The target was a response regulator transcription factor from Eubacteriales, possibly just one domain of it.

Target sequence: MKILIVEDEQLLACIHALLRRQGPQVDQIELGNTTLDLSSALLQCGAKRVRLSAKEFEVMRFLFQAGGRNCSKEAILAKAWGYDSDAVENHVEVYIGFLRKKLASIGSNVRIETIRRMGYHLEVDGDD

Starting minibinder sequence: SASFKKLSRKEIFDEIIKILEELKKRKISPKTIEKINKLIKALEPNPGKLTKEILKAYTDLMEELYEEDDPEIDEFMDMLNDLFRQLLEQQ

Computed backbone of the complex, before any changes:
């Protein structure tokens, strides 16, 4: 790929696009009192932390990166399991349950909310 | 080395059923007992094979158990979650 010589802002935009192809741009994502550590697959809240399995991590990362927007079960399934898997939406439902328990176990004020059985999004408890 | 041995899928099903039978001995609602029995019934015909019926019965049960809001019940939920995670993530 050719990189054109451009002004500093345009060069920065090109660099950001290239870095996305090389992996995560951020080590951690924070929401409410909870942090998802992308390098270690840890959920952290204060002094408490819990490790996520590979699949739990993929689901939680997708939800955290969505920043509170709704994620359909189909989108979660495709992102975490891929199209070459025999997994079904019930797998997503089970993993949401796993993640709810792990969030609760560290005292997180982040909840995984269901919208009309269509999908899930993250919400900060008490953000009123 | 003689390290920790991994349970087979059939052994995991047997362990889940044992935990569910023990859970029925706790002070839980008849509605929750019905969901436990539905899950046990779904687990028995094909040991080791996860089905949509099993997964749905499991999530229905976990929803009811979460409403119990009891530390002892939470421990049962954690044990069950660990076993189901093993089944779902076995190589």
């Amino acid at each position: 790929m050719k990189i054109l010589i451009v002004e500093d802002e345009q060069l920065l935009a090109c660099i950001h696009a290239l870095l996305r192809r090389q992996g995560p741009q951020v080590d951690q994502i924070e929401l409410g009192n909870t942090t998802l550590d992308l390098s270690s697959a840890l959920l952290q809240c204060g002094a408490k932390r819990v490790r996520l399995s590979a699949k739990e991590f993929e689901v939680m990362r997708f939800l955290f990166q969505a920043g509170g927007r709704n994620c359909s079960k189909e989108a979660i399934l495709a992102k975490a399991w891929g199209y070459d898997s025999d997994a079904v939406e019930n797998h997503v439902e089970v993993y949401i349950g796993f993640l709810r328990k792990k969030l609760a176990s560290i005292g997180s004020n982040v909840r995984i909310e269901t919208i009309r059985r269509m999908g899930y999004h993250l919400e900060v408890d008490g953000d009123d | 080395s003689a390290s920790f041995k991994k349970l087979s899928r059939k052994e995991i099903f047997d362990e889940i059923i044992k935990i569910l039978e023990e859970l029925k001995k706790r002070k839980i609602s008849p509605k929750t007992i019905e969901k436990i029995n539905k899950l046990i019934k779904a687990l028995e015909p094909n040991p080791g094979k996860l089905t949509k019926e099993i997964l749905k019965a499991y999530t229905d049960l976990m929803e009811e158990l979460y409403e119990e809001d009891d530390p002892e019940i939470d421990e049962f939920m954690d044990m069950l979650n660990d076993l189901f995670r093993q089944l779902l993530e076995q190589q």

Every structure and outcome here was predicted by computer, and none was measured at the bench.

## Variant 1

With M62Q and E67Y, both in the binder's third helix, computed binding went up. M62 had made no lasting contact, whereas Q62 hydrogen-bonded to the backbone of the target's V94 and lay against G97. Position 67 engaged the target in neither form, and the binder's D74 traded its salt bridge with target K101 for simple packing. The glutamine looked the likelier cause, and both mutations were carried forward.

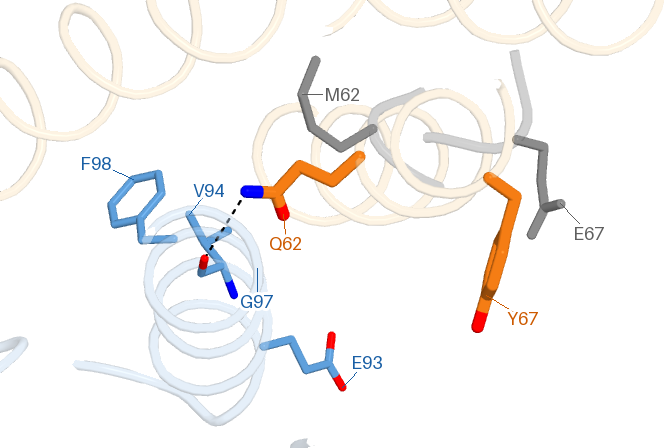
M62Q and E67Y near target V94 and G97, with old side chains gray, new ones orange and target residues blue. Throughout, dashed lines are the polar contacts of just the one model drawn; the text counts only contacts that most of the models share.

## Variant 2

T59I and Q62D, again in helix 3, sent computed binding sharply down from the running best, leaving no reliable docked position. T59 had only grazed the target's E93 and V94. Aspartate cannot donate glutamine's hydrogen bond, and isoleucine adds bulk, so either could have been responsible.

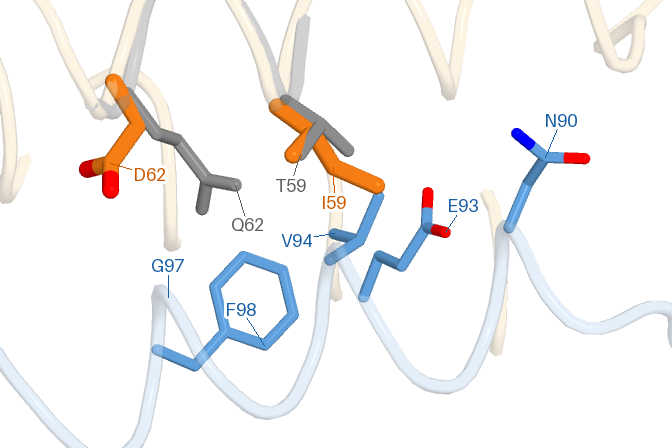
T59I and Q62D overlaid on the earlier pose, near target E93, V94 and G97.

## Variant 3

Computed binding went far down with R85Y, in helix 4, and the binder could not be placed with confidence. R85 had rested on the target's F98 and formed a salt bridge with E56, despite the positive K102 nearby. Tyrosine cannot supply that charge pairing, which probably mattered.

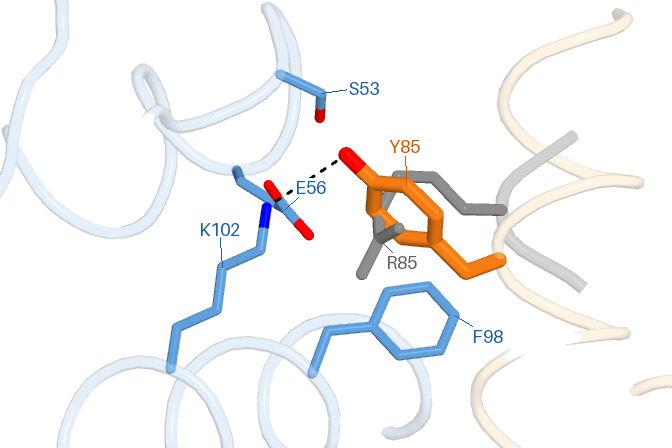
R85Y beside target E56, F98 and K102.

## Variant 4

The helix 4 pair M77L and E89Q also took computed binding steeply down, with no dependable complex. M77 had leaned on the target's K101, while E89 had hydrogen-bonded to S53 and Y95. Leucine has less reach than methionine, and glutamine is a weaker acceptor than glutamate, but the two effects could not be separated.

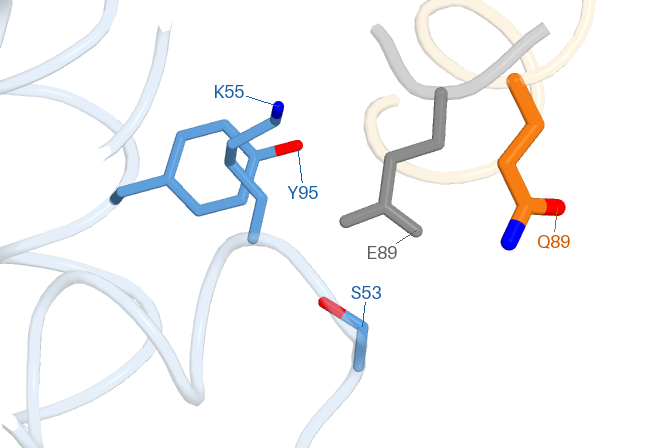
E89Q overlaid on the earlier pose, near target S53 and Y95.

## Variant 5

When D74V and D78F entered helix 4, computed binding went down heavily and the pose became uncertain. Both aspartates had met the target's K101, D74 by packing and D78 through a salt bridge. Two hydrophobic replacements presumably left that lysine without a countercharge.

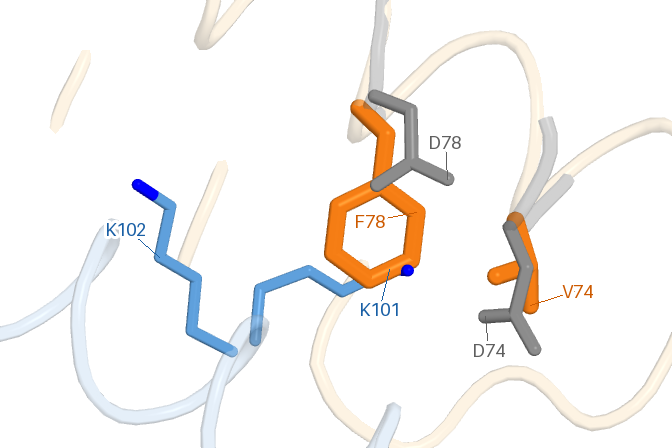
D74V and D78F overlaid on the earlier pose, near target K101 and K102.

## Variant 6

N81K alone drove computed binding a long way down, and no trustworthy pose emerged. N81, in helix 4, had sat against the target's F98. A longer, positive side chain may have crowded that spot or been repelled by the target's K101 and K102.

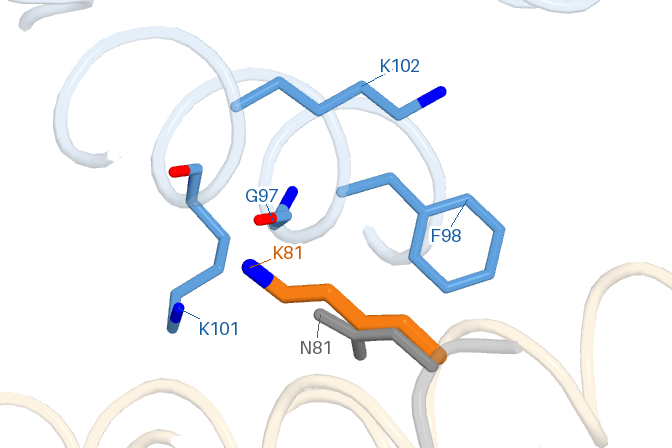
N81K overlaid on the earlier pose, near target F98, K101 and K102.

## Variant 7

Q62M restored the original methionine, and computed binding went down by a wide margin. The hydrogen bond to target V94 and the contact with G97 disappeared, although the binder's D74 recovered its salt bridge with K101. Because Y67 remained in the binder, this comparison pointed to Q62 as the source of the first variant's gain.

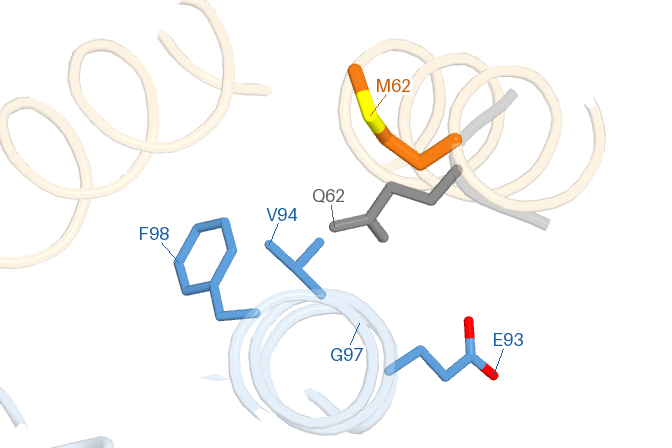
Q62M beside target V94 and G97.

## Variant 8

K52R in helix 3 and R85E in helix 4 together brought computed binding far down. R52 touched the target's N90 as well as V88, and the binder's Q91 gained a hydrogen bond to H91. However, E85 put a negative charge beside target E56, where there had been a salt bridge. It also bonded to target S53 and packed on Y95, while the binder's E89 lost those same contacts. The charge reversal was the likelier culprit.

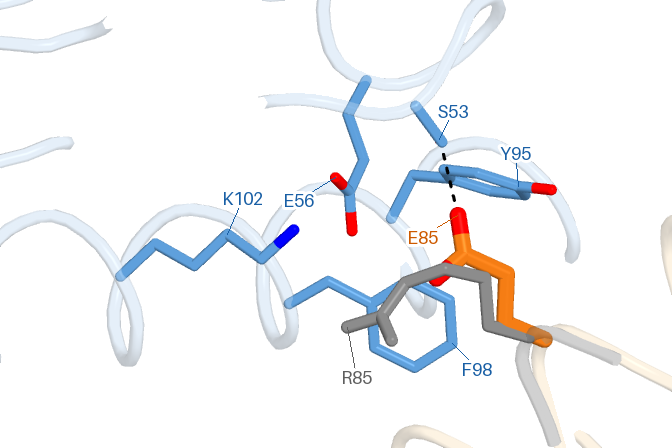
R85E among target S53, E56, Y95 and F98.

## Variant 9

Computed binding went up with F84M, in helix 4. Both side chains packed against the target's F98, and the only other change was that the binder's K52 left V88, so the contacts did not explain the gain. Flexible methionine may simply have fitted the ring better. This variant became the running best.

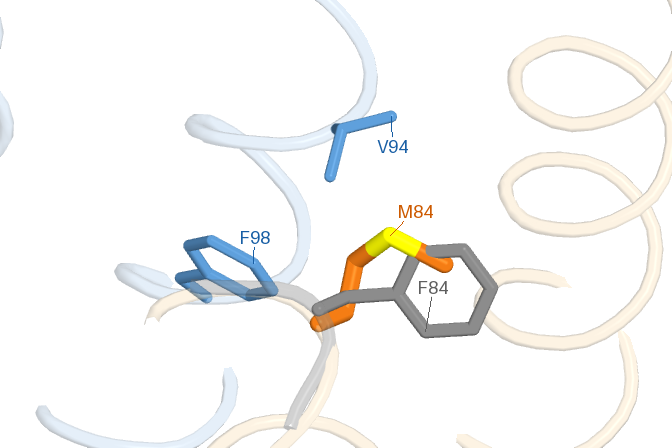
F84M next to target V94 and F98.

## Variant 10

Q62R pushed computed binding strongly down. Arginine kept the hydrogen bond to the backbone of target V94, added one to that of E93, and lay against V94 and G97. Meanwhile, the binder's Y66 came away from target R100. A backbone bond was evidently not enough, and arginine's size or charge may have been unwelcome.

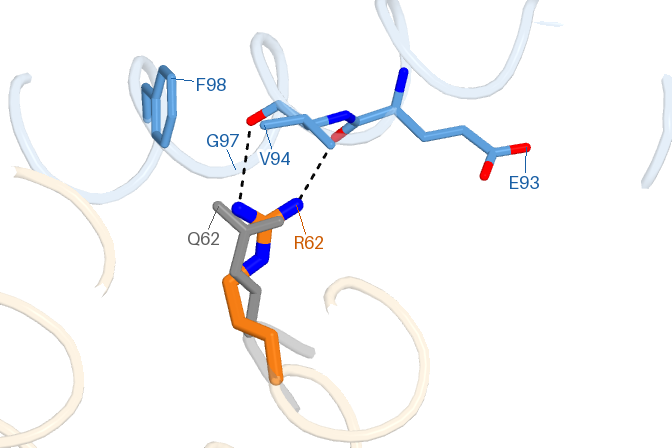
Q62R beside target E93, V94 and G97.

## Variant 11

With Q62L, computed binding again went far down. Leucine still touched the target's G97 but could not hydrogen-bond to V94. The binder's Y58 also lost its packing on V94, though K52 regained V88. Hydrophobic contact at position 62 seemed a poor substitute for glutamine's amide.

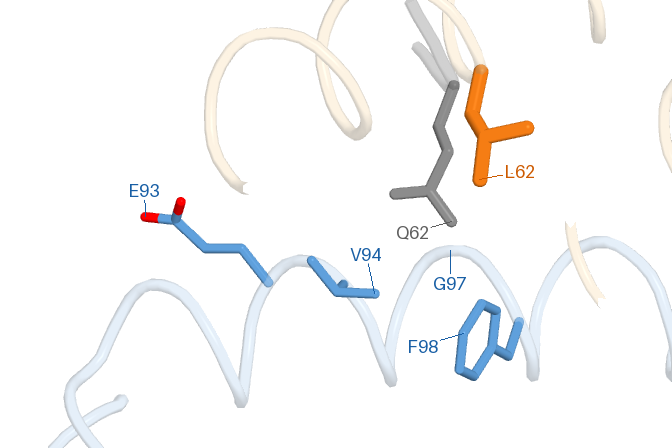
Q62L beside target V94 and G97.

## Variant 12

R85D produced a large downward move in computed binding, with no convincing placement of the binder. Short, negative aspartate could neither pair with the target's E56 nor easily cover F98 as arginine had. As with tyrosine and glutamate, the missing positive charge offered a plausible explanation.

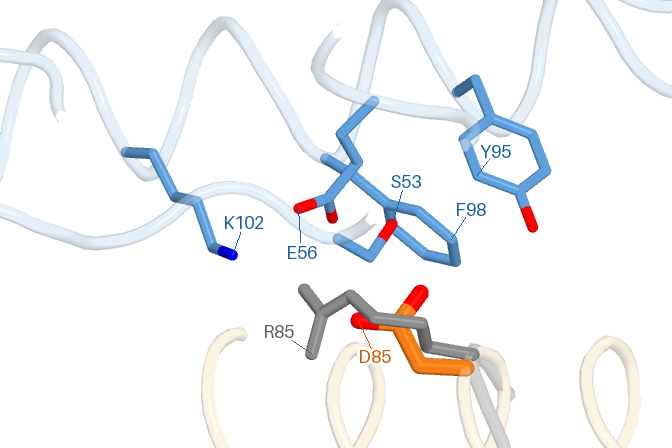
R85D overlaid on the earlier pose, near target E56, F98 and K102.

## Variant 13

After T59A and Y66E, both in helix 3, computed binding went up. Alanine kept threonine's contact with the target's E93, and E66 turned tyrosine's packing on R100 into a salt bridge. The binder's Q62 now packed against V94 too, while its L88 lost touch with that residue. Either the charge pair or a closer fit around the smaller alanine might have helped. Both mutations joined the running best.

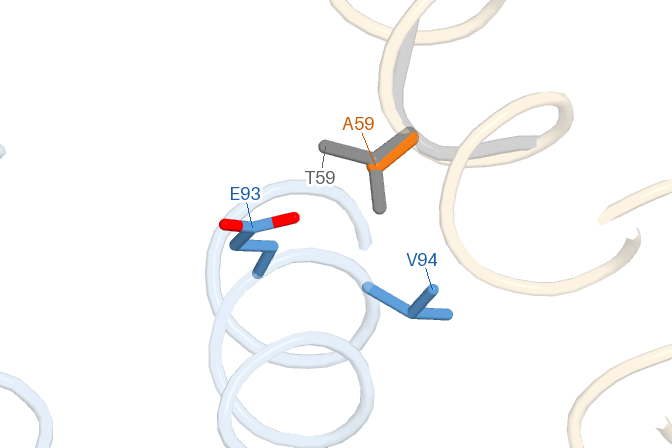
T59A near target E93 and V94, with the old binder overlaid on the new pose.

## Variant 14

I19V in helix 1 and K52P in helix 3 left computed binding about level. Position 19 had no persistent target contact before or after. K52 had lain against the target's N90, whereas proline merely brushed V88 and N90. The binder's E66 also lost its salt bridge with R100, suggesting that neither contact was essential. The running best stayed as it was.

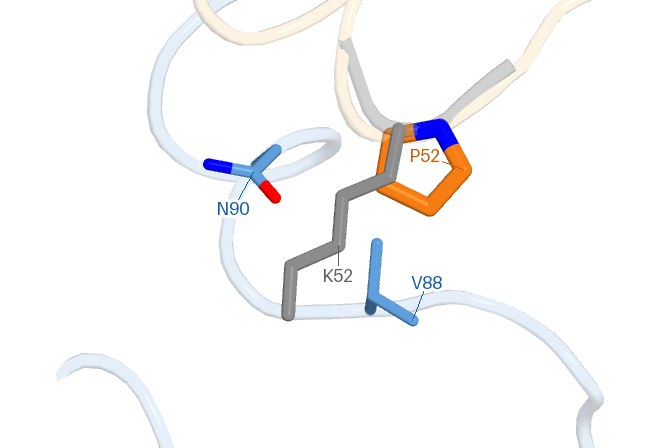
K52P near target V88 and N90.

## Variant 15

Computed binding went steeply down with E66Y in helix 3 and D82A in helix 4, and the docking became unreliable. E66 had paired with the target's R100, while D82 had made no regular contact. The lost salt bridge was the visible change, but this pair could not show which mutation was responsible.

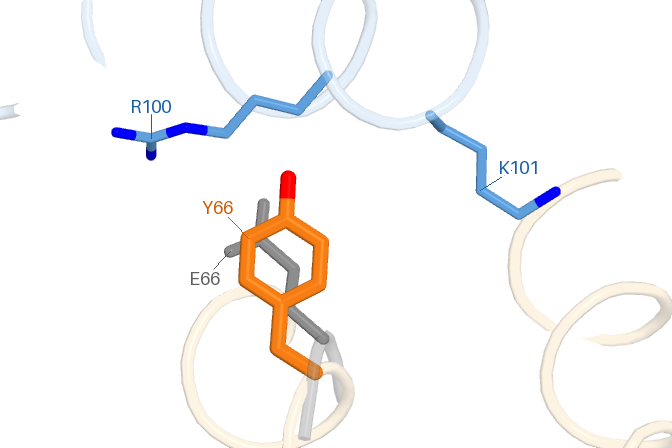
E66Y overlaid on the earlier pose, near target R100 and K101.

## Variant 16

On its own, E66Y left computed binding essentially unchanged, and it was not kept. Tyrosine packed on the target's R100 in place of the salt bridge, and the binder's A59 picked up a contact with V94. This suggested that T59A had supplied most of the gain in variant 13, and that D82A had driven the loss in variant 15.

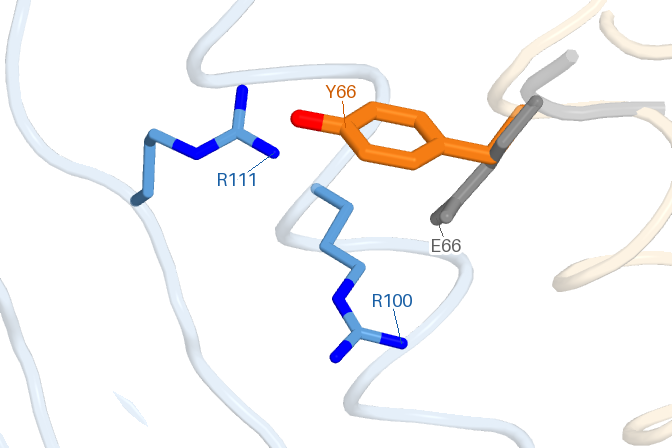
E66Y near target R100 and R111.

## Variant 17

P47E, in a binder loop, combined with D82A to send computed binding far down, without a credible pose. Neither original residue had a stable target contact, so the contacts gave no explanation. D82A was common to two large losses, though never tested alone. The aspartate may have steadied the binder's own R85, one helical turn away.

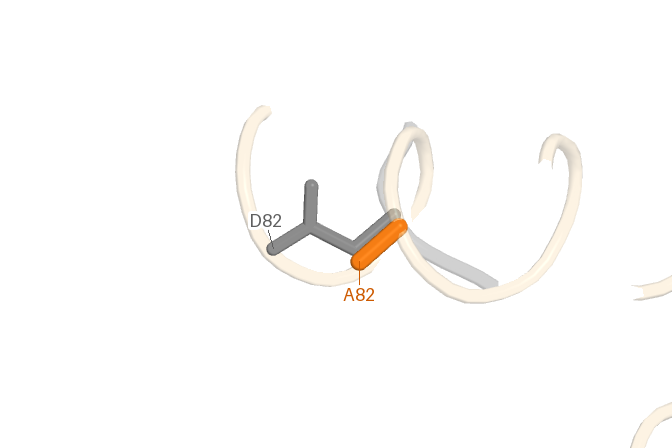
D82A overlaid on the earlier pose, with no target residue close enough to draw.

## Variant 18

Computed binding held roughly steady with S3P, in a loop near the binder's N-terminus, and E66Y. Position 3 stayed out of the interface. Y66 again replaced the salt bridge with packing on the target's R100, and this time also hydrogen-bonded to R111. That extra bond brought no clear benefit, and neither mutation was carried forward.

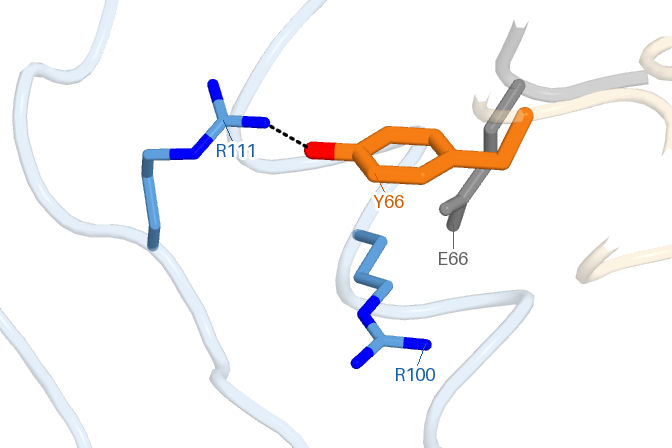
E66Y beside target R100 and R111.

## Variant 19

K56Y and Q62I, both in helix 3, moved computed binding sharply down and left the binder's placement unresolved. K56 had only skimmed the target's N90, whereas Q62 had bonded to the V94 backbone and packed on V94 and G97. Isoleucine cannot make that bond, which fitted the methionine and leucine results, although the tyrosine may have contributed.

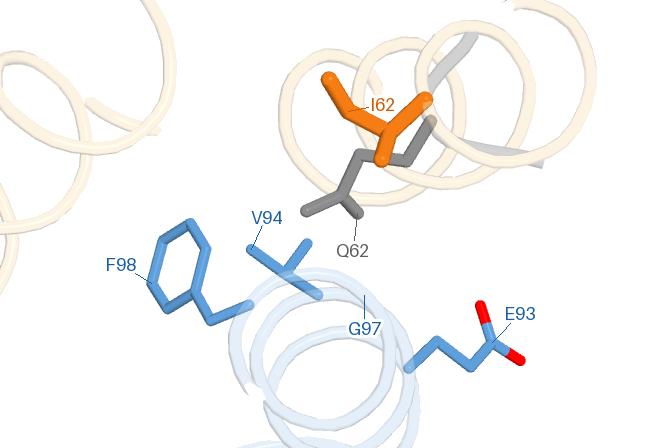
Q62I overlaid on the earlier pose, near target V94 and G97.

## What the predictions favored

The best design overall was variant 13, carrying T59A, M62Q, Y66E, E67Y and F84M. Its computed binding was far above that of the starting design, and its interface was predicted with confidence.

Final sequence: SASFKKLSRKEIFDEIIKILEELKKRKISPKTIEKINKLIKALEPNPGKLTKEILKAYADLQEELEYEDDPEIDEFMDMLNDLMRQLLEQQ

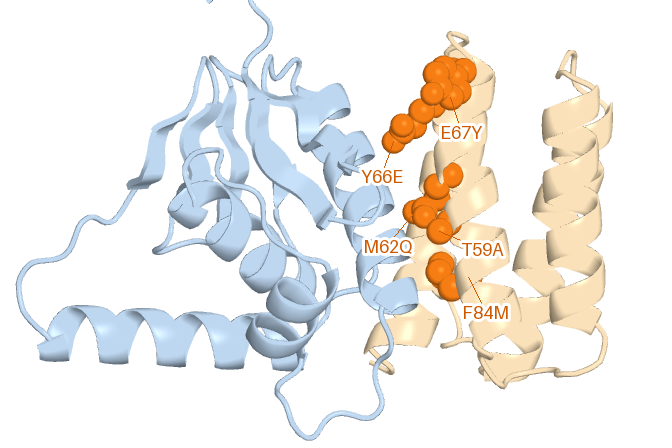
The final complex, with the target pale blue, the binder pale orange and side chains that differ from the start as orange spheres.

The predictions favored a binder that laid helices 3 and 4 along the target's helical stretch from N90 to K102. In helix 3, L55 and Y58 covered target V94, and small alanine suited position 59, facing E93. Position 62 called for glutamine, a neutral donor able to reach the V94 backbone beside G97. Position 66 accepted either glutamate or tyrosine against target R100.

In helix 4, N81, M84, R85 and L88 surrounded target F98, with methionine preferred over phenylalanine at 84. Positive R85 paired with target E56, negative D78 with K101, and E89 hydrogen-bonded to S53 and Y95, although D78 and E89 were only ever changed alongside other mutations.

The predictions argued against hydrophobic or charged replacements at binder position 62, acids or tyrosine at 85, lysine at 81, and stripping both acids from 74 and 78. More tentatively, they also favored keeping D82, even though it made no lasting contact with the target.